# Fitting a nanobody to a mixed polar and hydrophobic site on alkylhydroperoxidase

This site on an Actinomycetes alkylhydroperoxidase posed an awkward chemical problem. Its helices set hydrophobic side chains right beside several arginines, while a neighbouring loop offered exposed backbone. A binder had to cover the nonpolar surface without cutting the polar groups off from water or other partners.

Target sequence: MSRLNIAEAAPASYQALIRSQRAVHDSPLDNALCELVKIRVSQLNGCLFCIDMHTTQARRDGESEQRLHHLAAWHESPLYDERERAALAYAEAVTRCENVGDAQWADLRARFPAEEELGHLVLQVALINALNRLAVPLRTEPLLGSPMA

Starting nanobody: AVQLQASGGGFVQPGGSLRLSCAASGFTFSSYPMGWFRQAPGKEREFVSAIVDSGGTTYYADSVKGRFTISRDNSKNTVYLQMNSLRAEDTATYYCAADSDLMFILLGPDLVEYWGQGTQVTVSS

Predicted structure:
């Protein structure tokens, strides 16, 4: 049971947040990468609603089941390229409120030399954390998908 | 031009059933998640149900779970909403919707890519 319908209680502020997510979706930053980041951050924050929604979207976008299953332990998996690994490391550090040190930042910039892509990655990490932090304490139940007959 | 044409609305007594249809044209229907929304007089448009492009996963608002069933027939470019055990509070104009990104159907109705024309459902004793 949801504690509060945020879209009804604060529609303008909520809609502004969703518009920001649409802007990242429409940006040059690769959407498959963004889905991995959103799933990993949602795993760390324990947001079942967001995990369900974003894994469903990732599969629609062609993401493999193996990469989705490995994501919680991505450090040990060979299935992610250097850009994906840099993005996931950044997302984890920010989500855990850890210091993003100068060496880590330099590596991230090297993997995302186009500043527009880097800026949208930074925004994507902030946005998914914000969305998780709405859904989890408000107890937004997942709109659980049901298999069709 | 993209068209979503909803039909099947009408007047029904509480506890009754209706089946809505939404015929789509002008885009690759089999590649699009579809949704149903409703808007009662004086209220904001609200999410009712969604179905992924393959038909393999469905979503329901809590208020309609167990009573409504969404389905699709990709060979007919049509999405359906079977509405059973209708209540007075289900009275609304029902709209079908399409967006290539499921998130915007589930969370961002103002940002939905395509909207259909509504069909009126009235549940009255």
């Amino acid at each position: 049971m949801s504690r509060l319908n945020i879209a009804e209680a604060a529609p303008a502020s909520y809609q502004a947040l969703i518009r920001s997510q649409r802007a990242v979706h429409d940006s040059p930053l690769d959407n498959a990468l963004c889905e991995l980041v959103k799933i990993r951050v949602s795993q760390l924050n324990g947001c079942l609603f967001c995990i369900d929604m974003h894994t469903t979207q990732a599969r629609r976008d062609g993401e493999s089941e193996q990469r989705l299953h490995h994501l919680a332990a991505w450090h040990e998996s060979p299935l992610y390229d250097e850009r994906e690994r840099a993005a996931l490391a950044y997302a984890e550090a920010v989500t855990r409120c850890e210091n993003v040190g100068d060496a880590q930042w330099a590596d991230l910039r090297a993997r995302f030399p186009a500043e527009e892509e880097l800026g949208h990655l930074v925004l994507q990490v902030a946005l998914i954390n914000a969305l998780n932090r709405l859904a989890v304490p408000l107890r937004t139940e997942p709109l659980l998908g049901s298999p069709m007959a | 031009a993209v068209q979503l044409q909803a039909s099947g609305g009408g007047f029904v007594q509480p506890g009754g059933s209706l089946r809505l249809s939404c015929a789509a044209s002008g885009f690759t229907f089999s590649s699009y998640p579809m949704g149903w929304f409703r808007q009662a007089p004086g209220k904001e448009r609200e999410f009712v149900s969604a179905i992924v492009d393959s038909g393999g996963t469905t979503y329901y608002a809590d208020s309609v779970k167990g009573r409504f069933t969404i389905s699709r027939d990709n060979s007919k470019n049509t999405v359906y909403l079977q509405m059973n055990s209708l209540r007075a509070e289900d009275t609304a104009t029902y709209y079908c919707a399409a967006d290539s990104d499921l998130m915007f159907i589930l969370l961002g109705p103002d940002l939905v890519e395509y909207w259909g024309q509504g069909t009126q459902v009235t549940v009255s004793s």

Every binding verdict came from a predicted interface, so structures and outcomes alike were computed, not measured. Numbering is sequential along each chain rather than by an antibody scheme, and residues are the nanobody's unless marked as the target's. Each candidate was compared with its parent, the best design up to that point.

## CDR3 and the helical face

In the G56L/L111R candidate, binding was predicted to be about as strong as in the parent. L111 in CDR3 had rested against target I18 and R19. Arginine lost the first contact and brought a like charge near the second, but packed against target R19 and R22 and kept the backbone hydrogen bond to the latter. Two gains may have offset any cost: L56 in CDR2 bonded backbone to backbone with target M148, and D110 formed a salt bridge with target R19. The parent was kept.

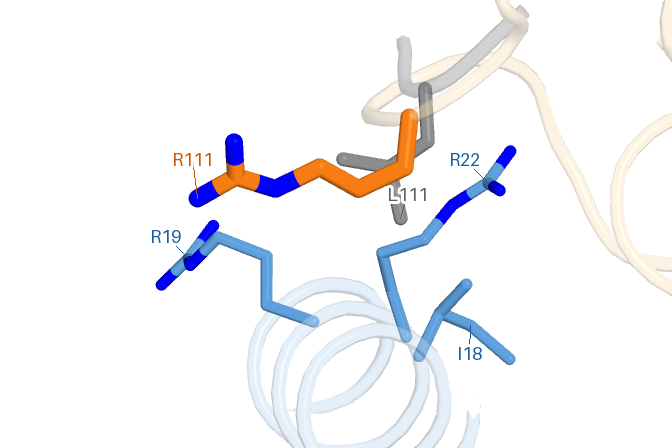
L111R beside target I18, R19 and R22, with the old side chain gray, the new one orange and target residues blue. Throughout, dashed lines are the polar contacts of just the one model drawn; the text follows the consensus of the predictions, so the two can differ.

M103T/F104H fell far short of the parent in modelled binding. M103 had touched target Q21 and M53, while F104 had spanned target I18, Q21, R22 and H25. The candidate could not be placed reliably, so its contacts were unknown, but two smaller, more polar side chains plausibly covered this surface less well.

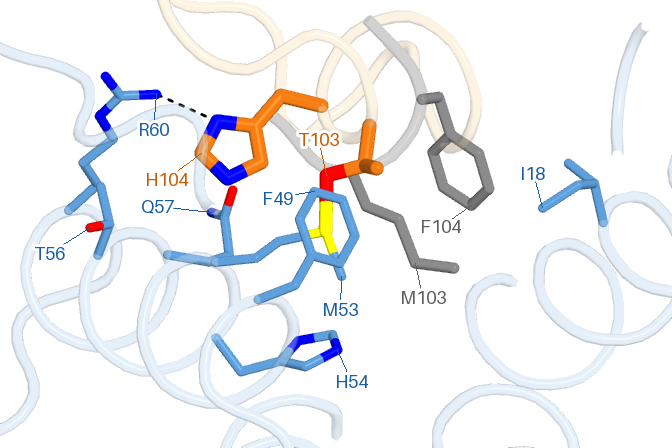
M103T/F104H with target I18, F49, M53, H54, T56, Q57 and R60.

On the prediction for F104R/L106I, binding would be much weaker. Again there was no trustworthy pose. Arginine may have been repelled by target R22, and isoleucine changed the shape of a side chain that had lain against target M53 and L143.

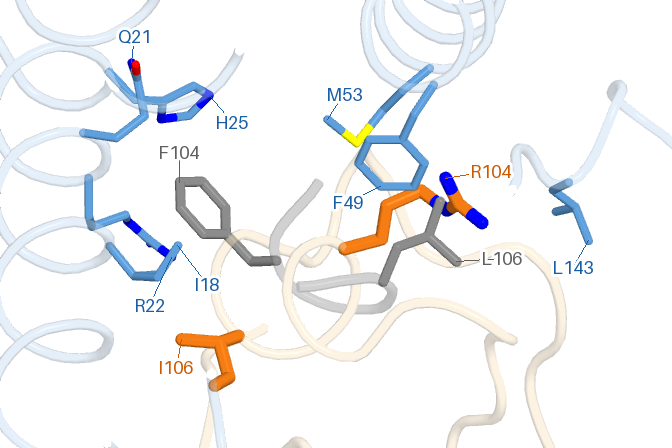
F104R/L106I with target I18, Q21, R22, H25, F49, M53 and L143.

For L107G/D110E, the computed verdict was detrimental. L107 had covered target F49 and M53, and D110 had hydrogen-bonded to target Q15. The new arrangement was uncertain, but glycine removed a hydrophobic side chain and may also have loosened CDR3.

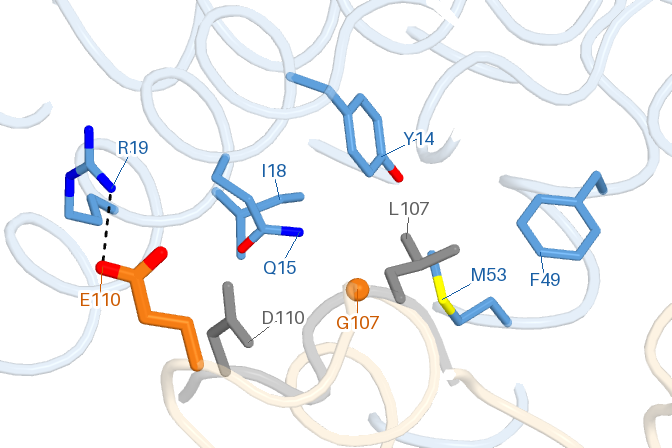
L107G/D110E with target Y14, Q15, I18, R19, F49 and M53.

## CDR1 and target R60

With S31T/P33I, the nanobody was expected to grip far more tightly, and this candidate became the parent. T31 kept the backbone hydrogen bond to target R60, I33 leaned on that arginine as proline had, and L102 gained contact with target M53. Such similar contacts did not explain so large a gain. Isoleucine may have fitted the arginine's aliphatic stem better, or losing proline may have let CDR1 settle.

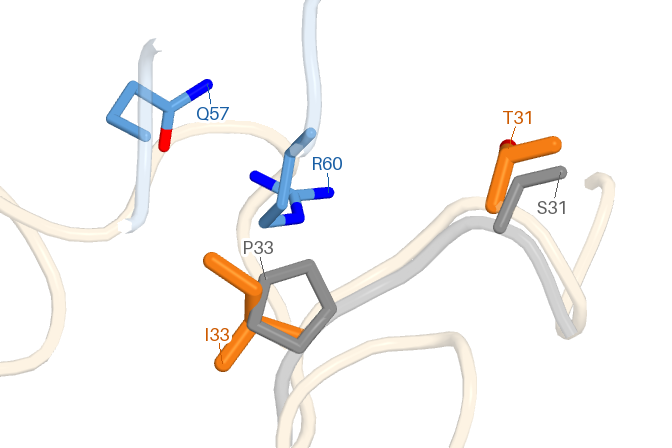
S31T/P33I beside target Q57 and R60.

## Around target Q15 and I18

In the G55S/G108K candidate, predicted binding was weaker than in the new parent. G55 had grazed target M148, and serine found no stable partner. G108 had brushed target Q15 and I18, whereas lysine reached target Y14, and S100 gained a backbone hydrogen bond to target Q57. The added contacts did not account for a loss, though either glycine might have allowed a useful backbone shape.

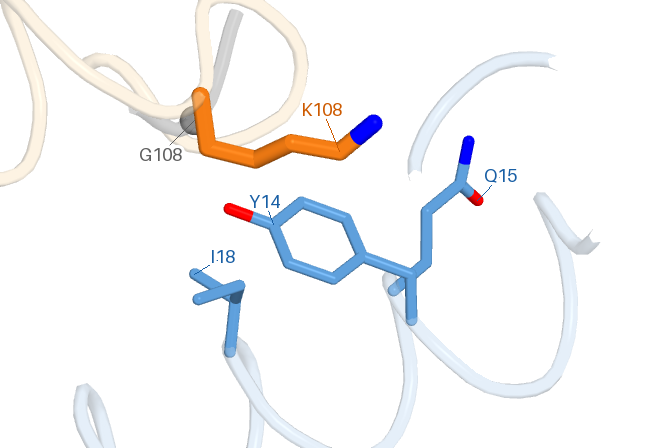
G108K near target Y14, Q15 and I18.

F104H/D110Y underperformed the parent by a wide margin in computed binding. Histidine retained target R22 and H25 but gave up target I18 and Q21, while Y110 lay against target Q15 as aspartate had. L107 also lost target M53, although Y59 gained a hydrogen bond to target T56. Both candidates carrying F104H had now fared very poorly, suggesting that this position preferred a nonpolar side chain.

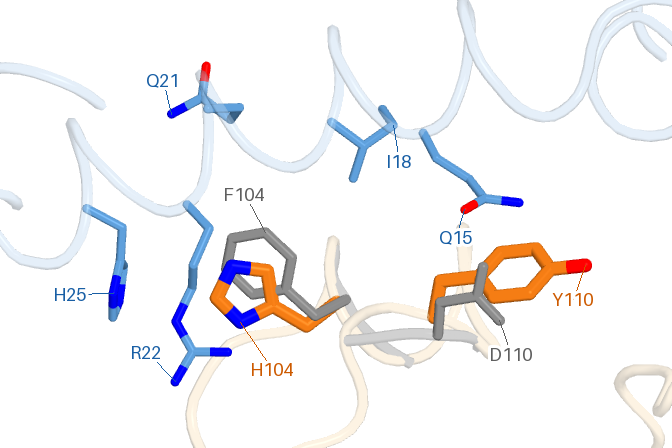
F104H/D110Y with target Q15, I18, Q21, R22 and H25.

## CDR2 and the target's C-terminal loop

I33Y/T58L was predicted to weaken binding. Tyrosine stayed on target R60 and added a hydrogen bond to target Q57. L58 kept the backbone pairing with target S146 and reached target M148. However, target R60 lost both its packing with V52 and its hydrogen bond to the S100 backbone, so the bulky ring may have disturbed the fit around that arginine.

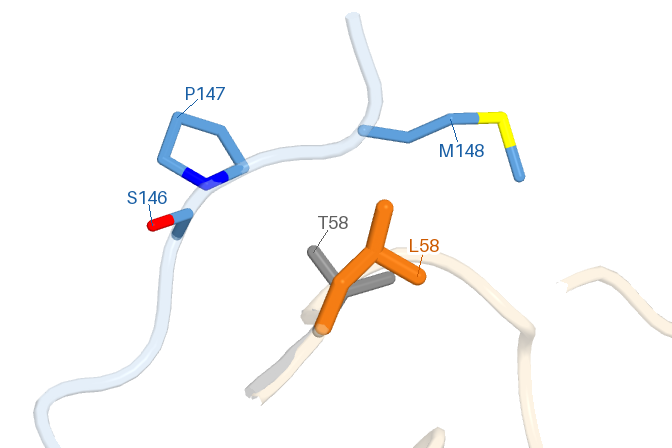
T58L alongside target S146, P147 and M148.

Y59W/L106I was judged detrimental in the model. Tryptophan kept target L143 and G145 but traded target L144 for target T56. I106 held target L143 while losing target M53, and framework F47 came away from target L143. A new hydrogen bond from the L107 backbone to target Q15 apparently could not repay the lost hydrophobic packing.

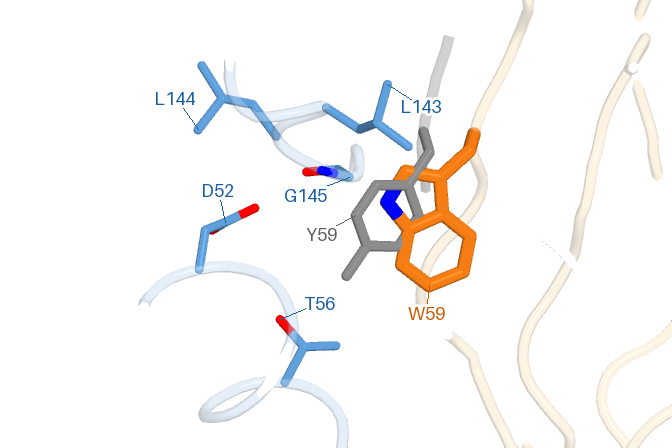
Y59W with target D52, T56, L143, L144 and G145.

Once G55E/T58V was made, the predicted grip tightened, and both replacements were carried forward. Valine preserved the backbone pairing with target S146 and added packing against target S146 and M148, while E55, like glycine, only skimmed target M148. I51 also reached target M148, and V52 and T57 met target T56. This closer seating of CDR2 seemingly outweighed losing two links to target R60, the D53 salt bridge and the S100 backbone hydrogen bond.

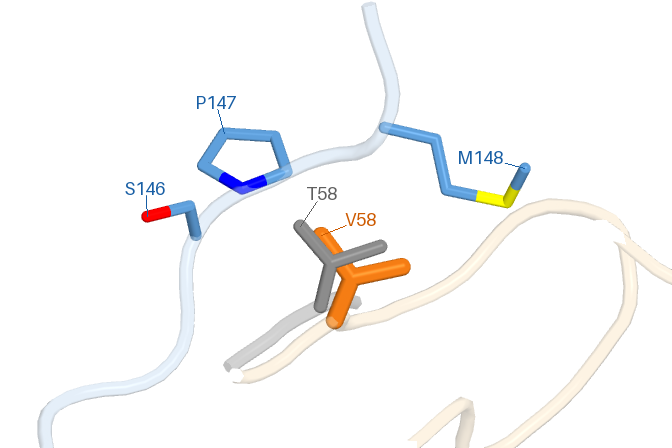
T58V alongside target S146, P147 and M148.

In the T57S/V58Q candidate, the modelled association was weaker than in the parent. Serine, lacking threonine's methyl group, kept target G145 but lost target T56. Glutamine still touched target M148 and bonded to the backbone of target S146, but no longer packed against that serine. G56 also lost its backbone bond to target M148. The two beta-branched residues may have helped hold this strand extended.

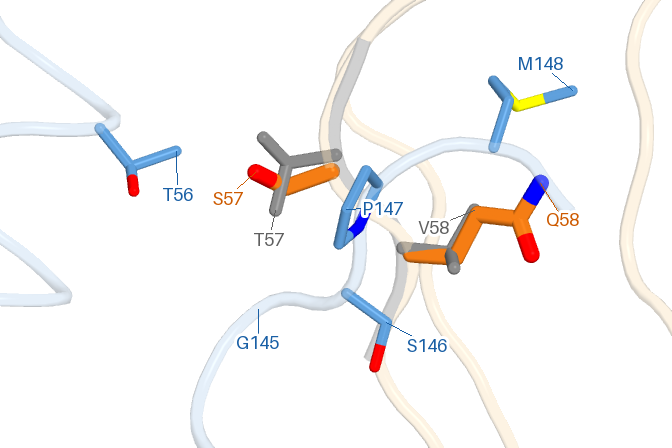
T57S/V58Q with target T56, G145, S146, P147 and M148.

## The edges of the CDR3 and CDR2 footprint

L111H/E113D trailed the parent badly in predicted binding. Histidine kept target R19 and the backbone bond to target R22 but lost target I18, which L107 picked up. D113 formed a salt bridge with target R22, which glutamate had hardly reached. Farther away, V52 left target T56 and Y59 lost its hydrogen bond to target D52. L111R had also shed target I18 without an overall penalty, so that loss alone was an unconvincing explanation.

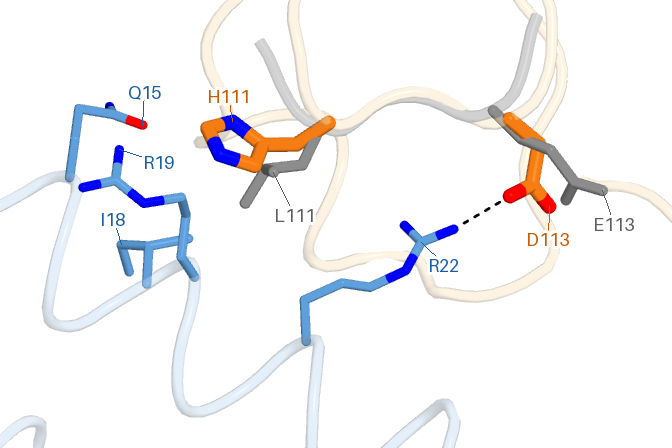
L111H/E113D with target Q15, I18, R19 and R22.

According to the prediction, T57N/D101H would make binding weaker. Histidine replaced a like-charge encounter with target E35 by a hydrogen bond and touched target Q57, while L106 gained target F49. Against that, H101 lay on target H25 without aspartate's hydrogen bond, and N57 kept target T56 but lost target G145. Those losses may have mattered more than relieving the repulsion.

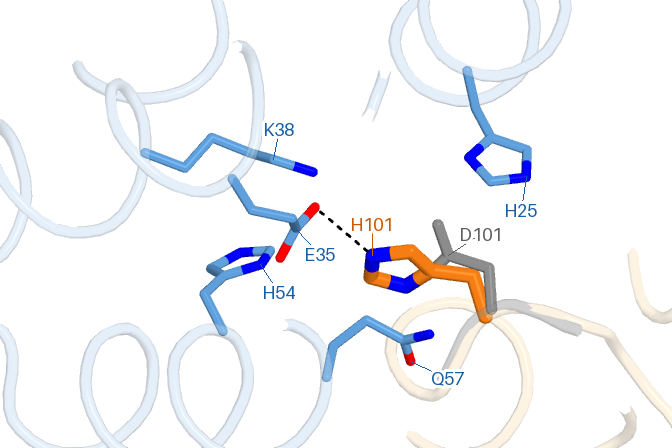
D101H among target H25, E35, K38, H54 and Q57.

The computed verdict on D101T/L107P was strongly detrimental. Threonine also touched target H25 without a hydrogen bond, and proline met target Y14 instead of target F49 and M53. Contacts shifted widely: the S100 backbone switched from target Q57 to target R60, V52 lost target T56, and Y59 lost its bond to target D52. Proline's constrained backbone may have reshaped CDR3 and tilted the nanobody.

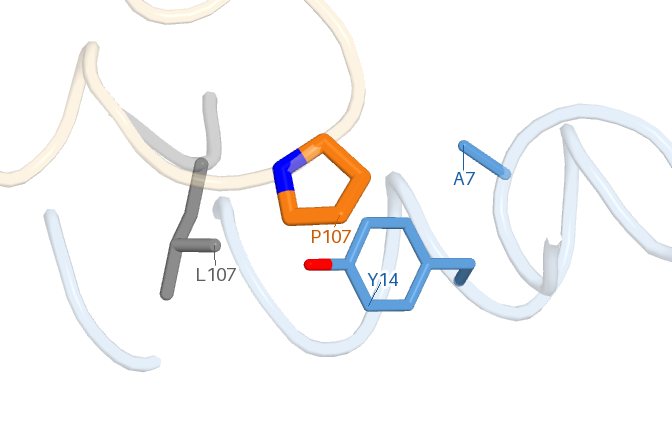
L107P near target A7 and Y14, with the old binder laid onto the new pose.

With E55R/L102M, the nanobody was expected to hold on more loosely. Methionine preserved leucine's contacts with target M53 and T56 and its backbone bond to target Q57, adding packing there. R55 lost even the glancing touch on target M148. Although L107 gained a backbone bond to target Q15, T57 left target T56 and Y59 lost its bond to target D52, hinting at a less well seated CDR2.

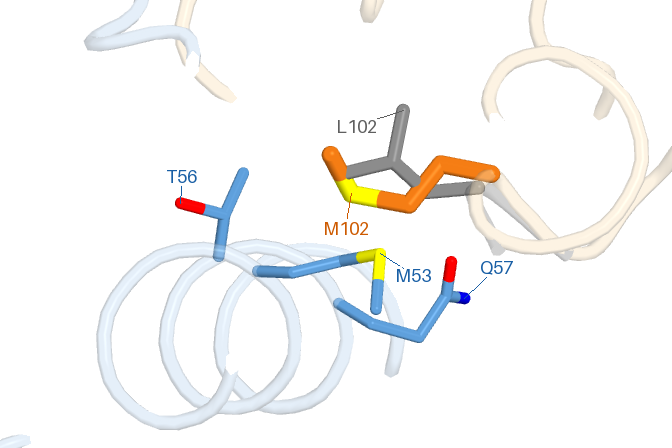
L102M with target M53, T56 and Q57.

In the E55R/V58T candidate, computed binding was again weaker than in the parent. R55 only grazed target M148. Threonine kept target M148 and the backbone pairing, but exchanged valine's packing on target S146 for another hydrogen bond, while L111 gained packing on target R22. Nonpolar contact may have been worth more at position 58, or added positive charge may have suited this arginine-rich site poorly.

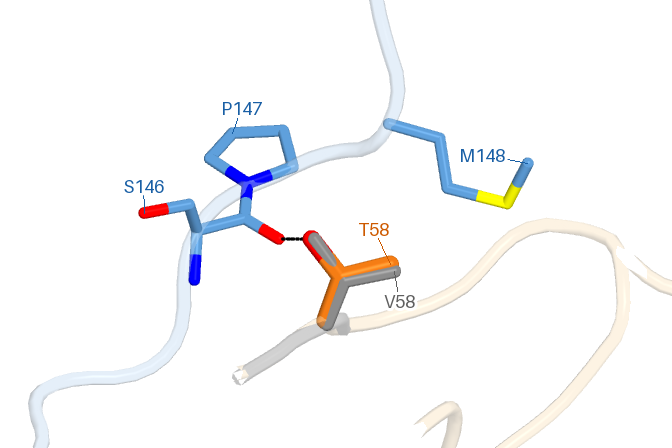
V58T alongside target S146, P147 and M148.

## The hydrophobic patch at target I18 and F49

F104M/L107I outperformed the parent in predicted binding and replaced it. Methionine kept target I18 and R22 while releasing target Q21 and H25. Isoleucine kept target F49 and exchanged target M53 for target I18. M103 also reached target L131, and Y59 packed against target T56. An aromatic ring was therefore dispensable at position 104 in this pairing, perhaps because a flexible nonpolar chain let its neighbours settle more closely.

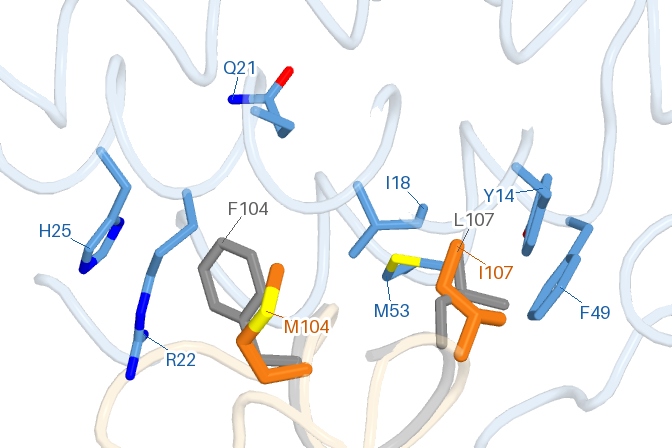
F104M/L107I with target Y14, I18, Q21, R22, H25, F49 and M53.

## The whole interface

The best design carried S31T/P33I/G55E/T58V/F104M/L107I. It was predicted to bind far better than the start, with a confidently modelled interface.

Final sequence: AVQLQASGGGFVQPGGSLRLSCAASGFTFSTYIMGWFRQAPGKEREFVSAIVDSEGTVYYADSVKGRFTISRDNSKNTVYLQMNSLRAEDTATYYCAADSDLMMILIGPDLVEYWGQGTQVTVSS

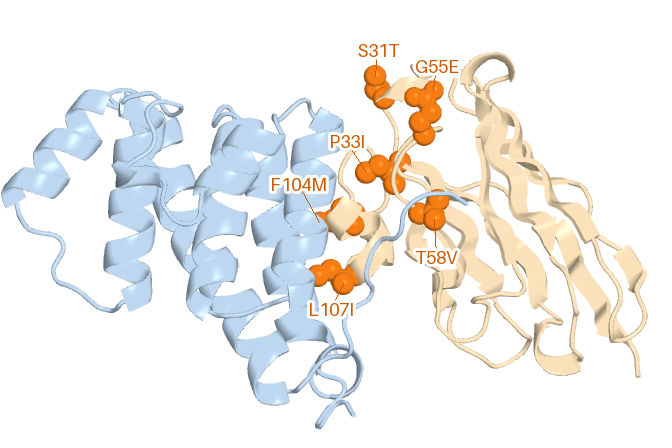
The final complex, with the target pale blue, the binder pale orange and side chains that differ from the start as orange spheres.

Because replacements came in pairs, preferences at single positions remained inferences. In CDR3, the predictions favored nonpolar side chains at L102, M103, M104, L106 and I107, which together covered target I18, F49, M53, L131 and L143. Beside them, D99 and D101 formed salt bridges with target R22, and L111 offered it a backbone hydrogen bond.

In CDR1, they favored T31 with an aliphatic I33 against target R60. In CDR2, they favored E55 at the rim, beta-branched T57 and V58, backbone pairing with target S146 and M148, and a Y59 that could both pack on the target loop and hydrogen-bond to target D52 and T56.

They disfavored candidates with histidine or arginine at 104, glycine or proline at 107, isoleucine at 106, arginine at 55, or bulkier aromatics at 33 and 59. An extra hydrogen bond or salt bridge generally did not improve predicted binding when the surrounding packing slipped.